A proline sits beside a phenylalanine in a loop of the ribonuclease P protein component from the Parcubacteria group, forming a hydrophobic patch next to a helix lined with glutamates and glutamines. Our binder for this surface is a nanobody of 115 residues. Every structure and binding verdict here comes from computation, with no experiment behind it.

Target sequence: MLNAINRLTKKRDIQAVFKKGRWQDAPFLTIKFLLSQGHASRFCFSISNKVSKLAIKRNLIKRRLRHAIRELLPQIKIGYDVVAIVKPEIIKASYQEIEQALEQALRQAGLLSC

Starting nanobody: QVQLQESGGGLVQPGGSLRLSCAASGSIIRYYATGWYRQPPGKQREWVATIFVSGRTIYADSVKGRFAISRDNAKNTVYLQMNDLKPEDTAVYYCNALRSLSESWGQGTQVTVSS

Structure prediction before any mutation:
């Protein structure tokens, strides 16, 4: 479960990421990210019906992504707003593959501390 | 600790093919998820394709159906077969193994697609 300080929820803030943010493509997902005034990094997961028509499956994917972010959080630089846009291929991925893809995306974007 | 060396780049006409190699030493490549990346002129490095430890492959949309990533465990090498090459594929290509001790990018291998 992801703590509230790490949740990106306000519509204005999400829109800013889409308008001004940089992006990084990766397996199963694309991240868009924007530096945001030094508060904790915040995450939003966008999973459309194209990924799955079943809400229960979309919620499972969100839970896996939130768990992966929680595990990576000690390495994640502070102060970024991040929207993860999920691709349909994630349906067949294992948790380990999802975690690796998310780590790859964050590392390529320069959002991980070494 | 795995060390990776890219090779196989060159000059090719549009529609042509090339096979890139990512030769590993110091460790066994099948223990790592391995990706190909490219840096087009004047642009940032972008992800191209990944082969996971399981053997599952996944590709960026821009190369799906034209590129194929594979692994040869006997040769300790990951390949990128590039078919139907386009001028937009011109870039320096790099391979990288996720969660290896090698965090720096190598020199890569240049692919140039022009008539």
């Amino acid at each position: 479960m992801l703590n509230a300080i790490n949740r990106l929820t306000k519509k204005r803030d999400i829109q800013a990421v889409f308008k001004k943010g940089r992006w990084q493509d990766a397996p199963f997902l694309t991240i868009k990210f924007l530096l945001s005034q030094g508060h904790a990094s915040r995450f939003c997961f966008s999973i459309s019906n194209k990924v799955s028509k079943l809400a229960i499956k979309r919620n499972l994917i969100k839970r896996r992504l939130r768990h992966a972010i929680r595990e990576l959080l000690p390495q994640i630089k502070i102060g970024y707003d991040v929207v993860a846009i999920v691709k349909p291929e994630i349906i067949k991925a294992s948790y380990q593959e999802i975690e690796q893809a998310l780590e790859q995306a964050l590392r390529q974007a320069g959002l991980l501390s070494c | 600790q795995v060390q990776l060396q890219e090779s196989g780049g060159g000059l090719v006409q549009p529609g042509g093919s090339l096979r890139l190699s990512c030769a590993a030493s110091g460790s066994i490549i099948r223990y790592y998820a391995t990706g190909w990346y490219r840096q087009p002129p004047g642009k940032q490095r972008e992800w191209v394709a990944t082969i996971f430890v399981s053997g599952r492959t996944i590709y960026a949309d821009s190369v799906k159906g034209r590129f194929a990533i594979s692994r040869d465990n006997a040769k300790n090498t990951v390949y990128l077969q590039m078919n139907d090459l386009k001028p937009e594929d011109t870039a320096v290509y790099y391979c990288n193994a996720l969660r290896s001790l090698s965090e720096s990018w190598g020199q890569g291998t240049q692919v140039t697609v022009s008539s």

Residues are numbered sequentially along each chain, without an antibody numbering scheme. Each design is compared with the template, meaning the best design so far, which at first is the starting nanobody.

F52Y adds a hydroxyl to the binder's Phe52, a CDR2 residue resting against the target's Pro27, Phe28 and Glu97. After this edit, does binding go down?

Prediction: Yes, it goes down sharply, and the template stays. The modelled nanobody has no reliable placement on the target. The ring may sit too snugly to accept a polar group at its tip.

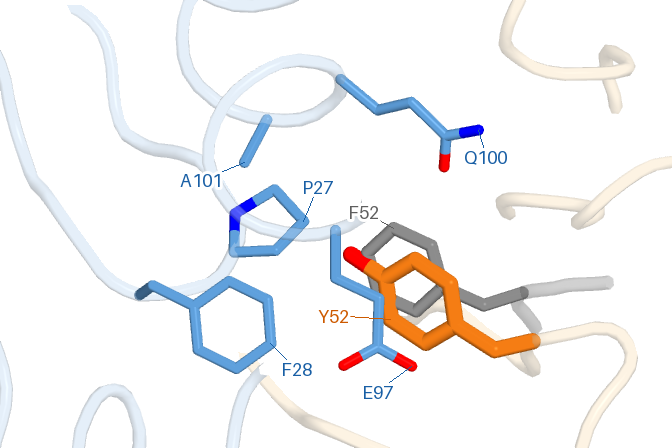
F52Y near the target's Pro27, Phe28 and Glu97, with the old side chain gray, the new one orange and target residues blue. These views use one predicted model apiece and draw its polar contacts as dashes; the description keeps to bonds found in a majority of the models.

R56S shortens the binder's Arg56 in CDR2. The arginine lies against the target's Phe28, Lys92 and Glu97, hydrogen bonding to the Lys92 backbone and forming a salt bridge with Glu97. Is this edit bad news for binding?

Prediction: Yes, very bad news, so it is dropped. Ser56 keeps no lasting contact, and new packing between the binder's Glu103 and the target's Arg107 does not compensate. Serine is probably too short to cover this patch.

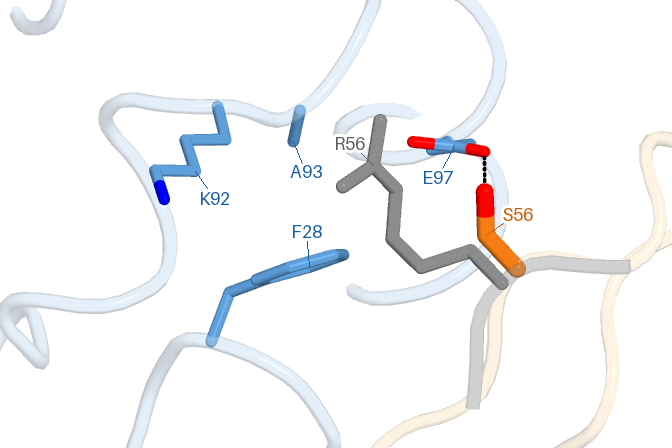
R56S with the target's Phe28, Lys92 and Glu97.

F52H puts a smaller, more polar ring where the binder's Phe52 meets the target's Pro27, Phe28 and Glu97. Does the nanobody bind better with it?

Prediction: No, far worse, and the template is unchanged. Again the complex cannot be modelled with confidence. Together with tyrosine, histidine suggests that polar atoms are unwelcome in this ring.

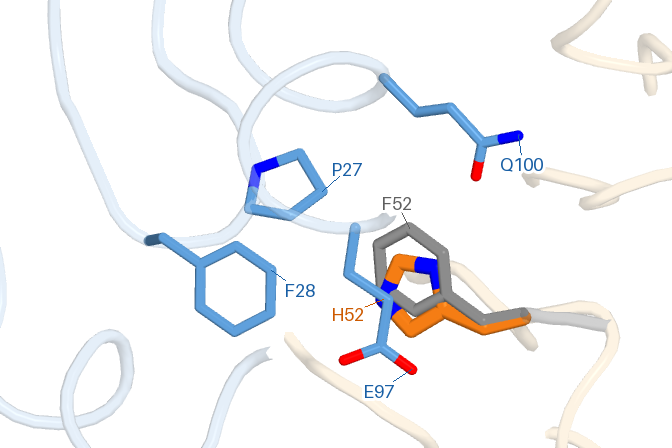
F52H, laid onto the template's pose, near the target's Pro27, Phe28 and Glu97.

F52W enlarges the same binder ring, the one touching the target's Pro27, Phe28 and Glu97. Does binding fall?

Prediction: Yes, it falls steeply, and phenylalanine stays. Trp52 reaches the same target residues, but the binder's Thr50 loses Pro27 and its Arg56 loses Phe28. The larger ring seems to crowd its neighbours, so size probably matters here too.

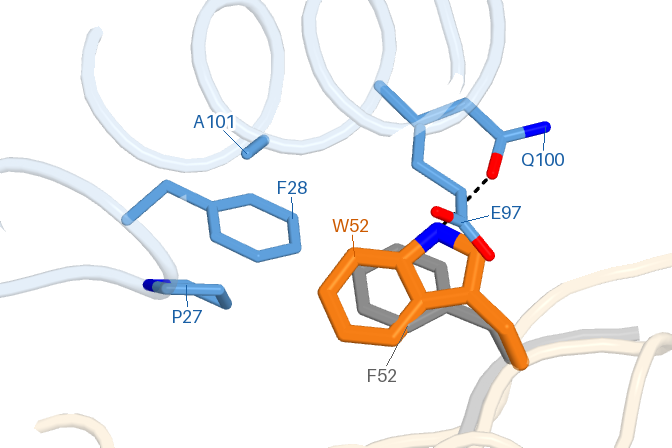
F52W beside the target's Pro27, Phe28 and Glu97.

R99N removes the charge of the binder's Arg99 in CDR3, which forms salt bridges with the target's Glu99 and Glu103. Is that bad news for binding?

Prediction: Yes, seriously so, and the edit is discarded. No dependable binding arrangement emerges. Losing the charge pairing may hurt this particular template, though a change in the shape of CDR3 is also possible.

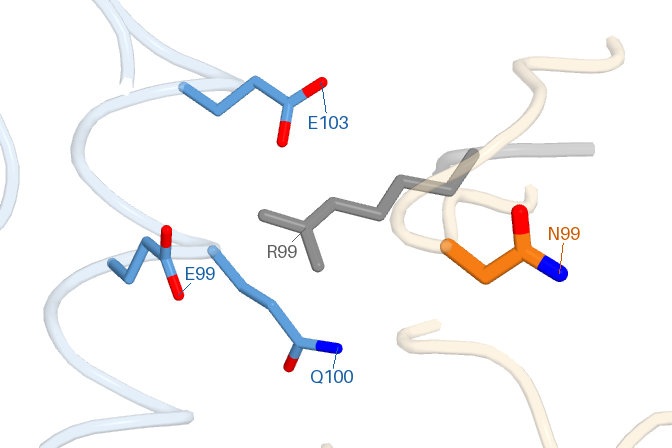
R99N near the target's Glu99, Gln100 and Glu103.

S54N/L98Y changes two binder loops. Ser54 in CDR2 hydrogen bonds to the target's Glu97, and Leu98 in CDR3 lies along the target's Gln100, Glu103 and Gln104. Does the pair bind better?

Prediction: No, worse, and neither edit is kept. Tyr98 adds a hydrogen bond to the target's Glu103, and others appear in the framework, but Asn54 only grazes Glu97. The binder's Arg56 loses its Lys92 backbone bond and its packing on Glu97, while the binder's Asp61 comes near the target's like-charged Glu89. The weakened CDR2 grip may outweigh the gains, though neither edit can be blamed alone.

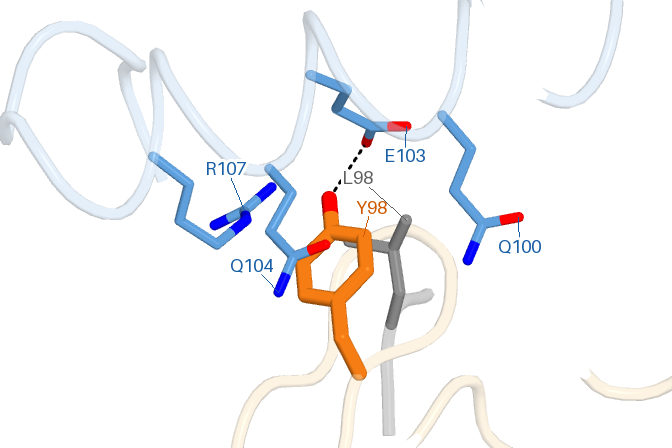
L98Y along the target's Gln100, Glu103 and Gln104.

L101G strips the side chain from the binder's Leu101, a CDR3 residue with no consistent target contact. Does binding go down?

Prediction: No, it goes up, and this design becomes the template. Gly101 only brushes the target's Glu103 and Arg107, and the binder's Arg99 loses its salt bridge to that glutamate. The contacts do not explain the gain; perhaps glycine lets the loop settle more comfortably.

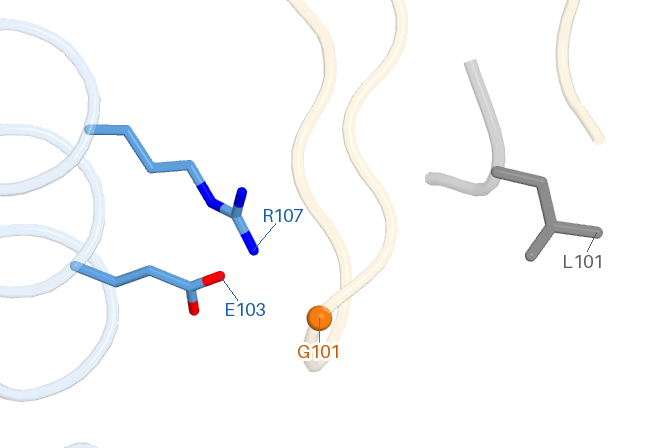
L101G near the target's Glu103 and Arg107, with the old binder laid onto the new pose.

A33N puts an amide on the binder's Ala33 in CDR1, which lightly touches the target's Gln100. Is this bad news for binding?

Prediction: Yes, very bad news, and alanine stays. Asn33 hydrogen bonds to Gln100, and the binder's Glu103 gains a salt bridge with the target's Arg107, but the binder's Leu98 comes away from the target's Glu103. The larger residue may disturb nearby packing. Extra polar bonds do not guarantee a better design.

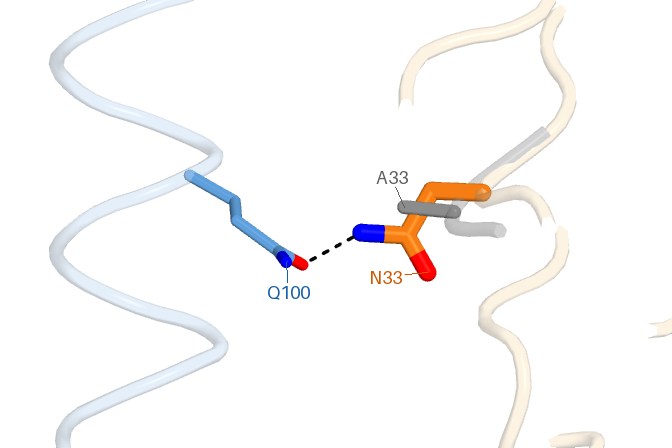
A33N beside the target's Gln100.

Y32K/I58Y/R99Y edits all three binder CDRs. In the template, neither Tyr32 nor Arg99 holds a steady contact, while Ile58 sits against the target's Pro27, Phe28 and Glu89. Does this combination bind better?

Prediction: Yes, better, and all three edits enter the template. Lys32 lies against the target's Gln100 and forms a salt bridge with its Glu103. Tyr58 keeps the isoleucine's partners, and Tyr99 stays clear of the target. Elsewhere, the binder's Glu103 gains a hydrogen bond to the target's Gln108, while the binder's Arg56 loses its Lys92 backbone bond and its Leu98 leaves Gln104.

A lysine facing the acidic helix is a plausible contributor, but no design isolates it. The result also shows that the arginine at binder position 99 can be replaced in this setting, where it has already lost its salt bridges.

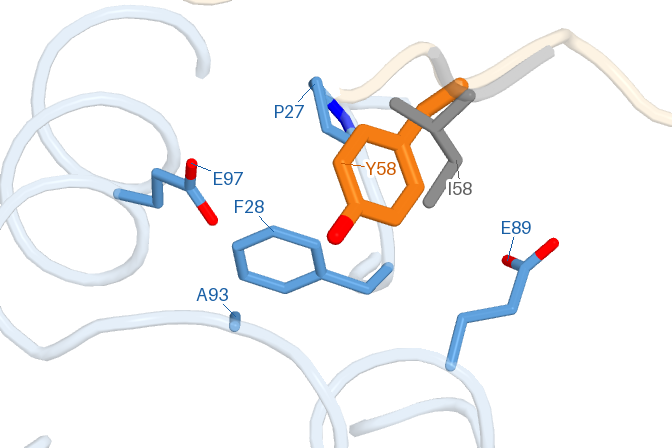
I58Y against the target's Pro27, Phe28 and Glu89.

Y58Q/S102G replaces the binder's Tyr58, which covers the target's Pro27, Phe28 and Glu89, and its Ser102 in CDR3, which skims the target's Arg107. Does binding drop?

Prediction: No, it rises, and both edits are carried forward. The new residues keep the same partners. The binder's Arg56 regains its packing on Phe28 and its Lys92 backbone bond, and the framework's Tyr37 packs against the target's Gln104 again. A slimmer residue at 58 may give Arg56 room, or another glycine may relax CDR3; the design cannot separate the two.

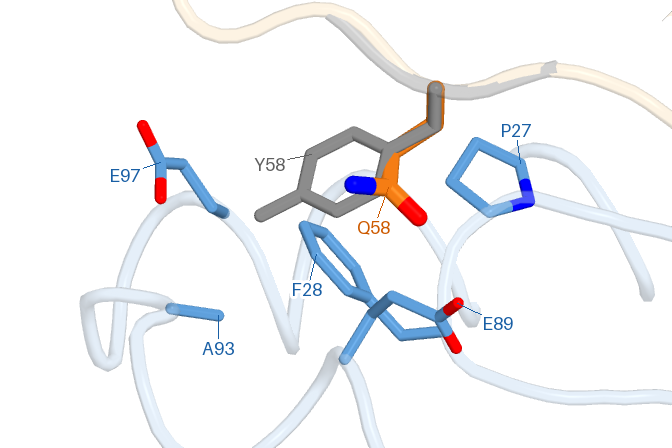
Y58Q with the target's Pro27, Phe28 and Glu89.

R56L makes the binder's Arg56 hydrophobic, replacing a side chain that packs against the target's Phe28, bonds to the Lys92 backbone and pairs with Glu97. Is this bad news for binding?

Prediction: No, neither good nor bad, so the template keeps its arginine. Leu56 gives up the polar bonds but still leans on Phe28 and Glu97. Since serine fares so poorly here, albeit in an earlier template, covering this patch probably matters more than carrying a charge.

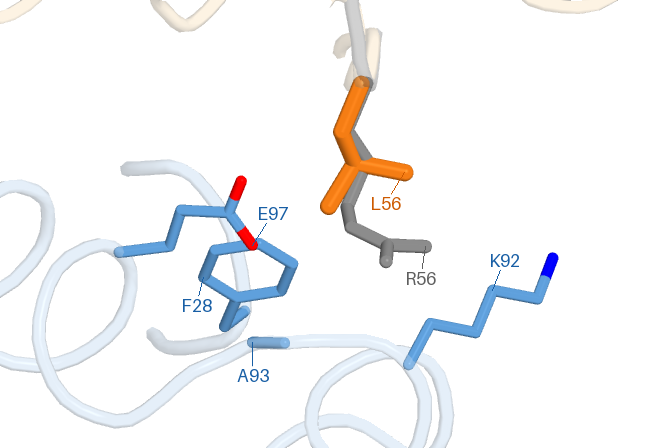
R56L near the target's Phe28, Lys92 and Glu97.

Q58L swaps the binder's Gln58, lying against the target's Pro27, Phe28 and Glu89, for a nonpolar residue of similar size. Does the nanobody bind better?

Prediction: No, worse, and glutamine stays. Leu58 touches the same residues, so the contacts alone offer no explanation. A polar tip may suit a position that borders the charged Glu89.

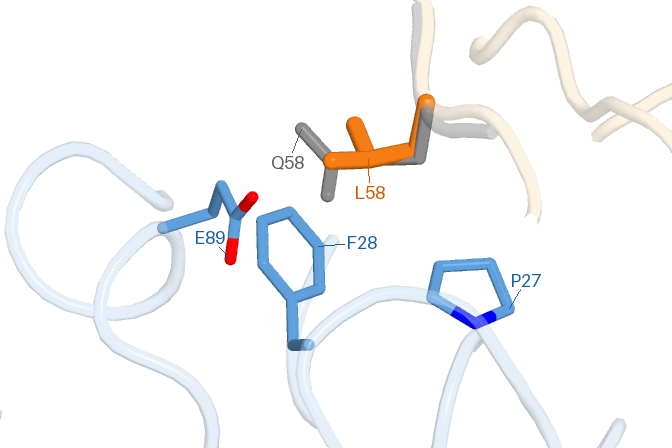
Q58L against the target's Pro27, Phe28 and Glu89.

F52I/G102A puts a branched side chain where the binder's Phe52 meets the target's Pro27, Phe28 and Glu97, and adds a methyl to its Gly102, which just reaches the target's Arg107. Does binding go down?

Prediction: Yes, a long way, and both edits are dropped. The model finds no convincing placement. Losing the flat ring is the likelier cause given the other designs at 52, but the alanine may contribute.

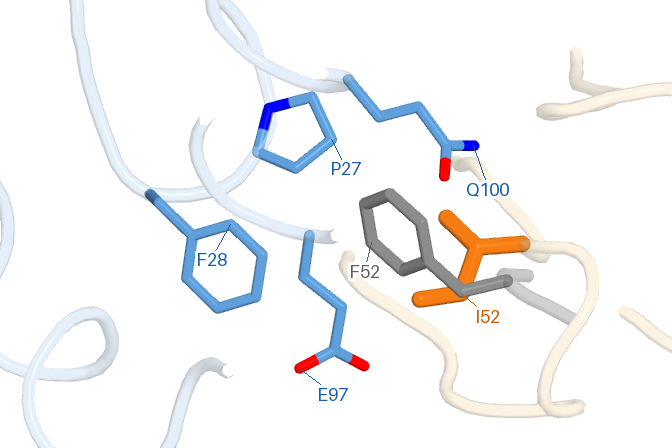
F52I near the target's Pro27, Phe28 and Glu97.

F52I/R56H/L98A alters three binder contacts: Phe52 on the target's Pro27, Phe28 and Glu97, Arg56 on its Phe28, Lys92 and Glu97, and Leu98 on its Glu103. Is the combination bad news for binding?

Prediction: Yes, very bad news, and the template stands. The position of the nanobody becomes uncertain. All three side chains shrink, which probably removes too much packing, though their separate effects are unknown.

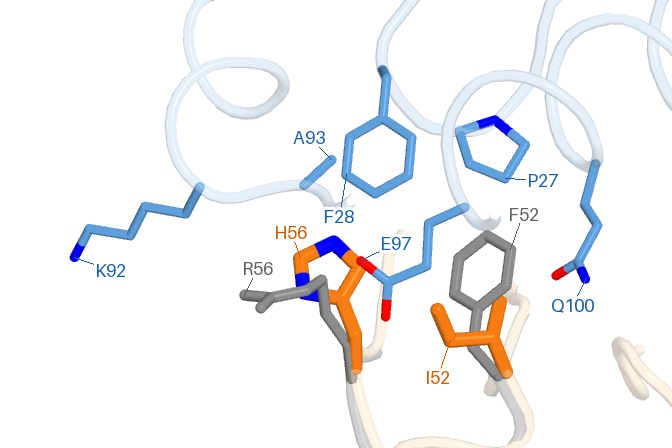
F52I and R56H, laid onto the template's pose, near the target's Pro27, Phe28, Lys92 and Glu97.

S54R/Q58L/G102K adds two positive charges and a leucine to the binder. Ser54 hydrogen bonds to the target's Glu97, Gln58 rests on Pro27, Phe28 and Glu89, and Gly102 grazes Arg107. Does this design bind better?

Prediction: No, far worse, and nothing is kept. Arg54 finds no stable partner, Leu58 retains the glutamine's contacts, and Lys102 hardly touches Arg107, although the binder's Gly101 backbone now hydrogen bonds to that arginine. Q58L is unfavourable alone. The lost serine bond and a lysine near a positive residue may deepen the loss.

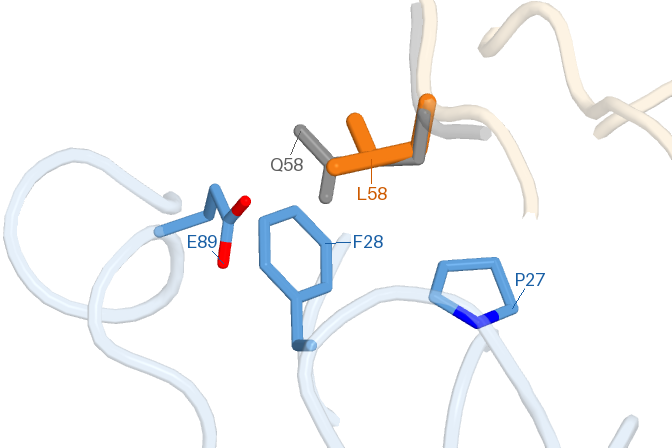
Q58L beside the target's Pro27, Phe28 and Glu89.

T50Q/F52Y/L98Q makes three binder positions more polar. Thr50 in CDR2 touches the target's Pro27 and hydrogen bonds to its Gln104, Phe52 sits on Pro27, Phe28 and Glu97, and Leu98 lies against the target's Glu103. Does binding fall?

Prediction: Yes, it falls heavily, and the template remains. No trustworthy complex emerges. F52Y has this effect alone in the starting nanobody, so the result says little about either glutamine.

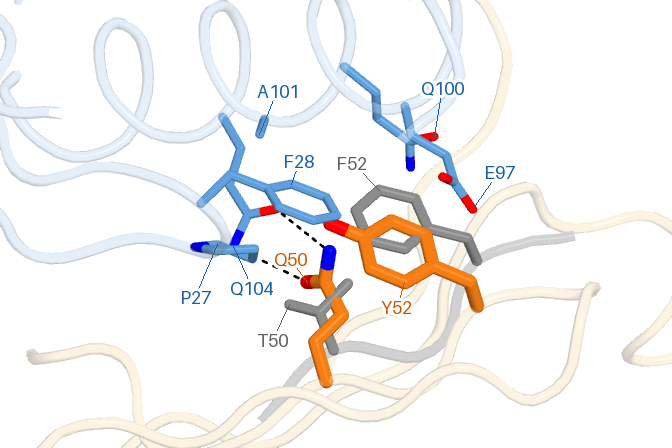
T50Q and F52Y near the target's Pro27, Phe28, Glu97 and Gln104.

The best design overall is therefore Y32K/I58Q/R99Y/L101G/S102G. It has a confidently modelled interface and is predicted to bind far better than the starting nanobody.

Final nanobody: QVQLQESGGGLVQPGGSLRLSCAASGSIIRYKATGWYRQPPGKQREWVATIFVSGRTQYADSVKGRFAISRDNAKNTVYLQMNDLKPEDTAVYYCNALYSGGESWGQGTQVTVSS

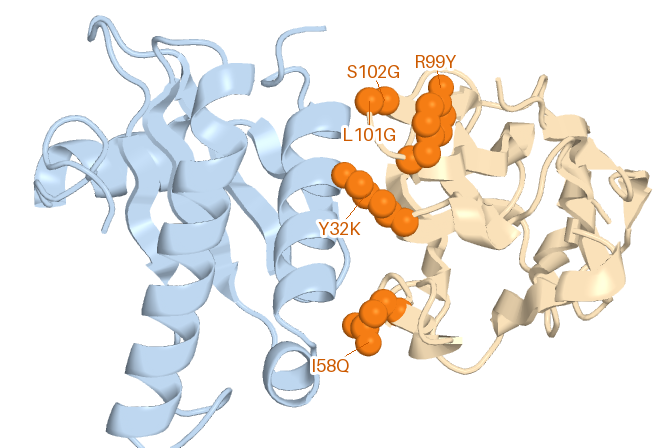
The whole final complex, with the target pale blue, the binder pale orange and side chains that differ from the start as orange spheres.

For this target, the predictions favor a close fit over its Pro27, Phe28 and Glu97. On the binder, that means phenylalanine at 52, enough bulk at 56 (arginine or leucine), and glutamine rather than leucine at 58. The binder's Trp47 and Thr50 also cover Pro27, its Ser54 hydrogen bonds to Glu97, and its Lys64 pairs with the target's Glu89.

Along the target's helix, the favored design places the binder's Lys32 and Leu98 against Glu103, while the framework's Tyr37, Arg45 and Trp105 meet Gln104 or Gln108. Glycine is favored at binder position 101 and accompanies a gain at 102. The predictions argue against polar or larger rings at 52, serine at 56 and asparagine at 33, and against gaining a hydrogen bond at the cost of existing packing.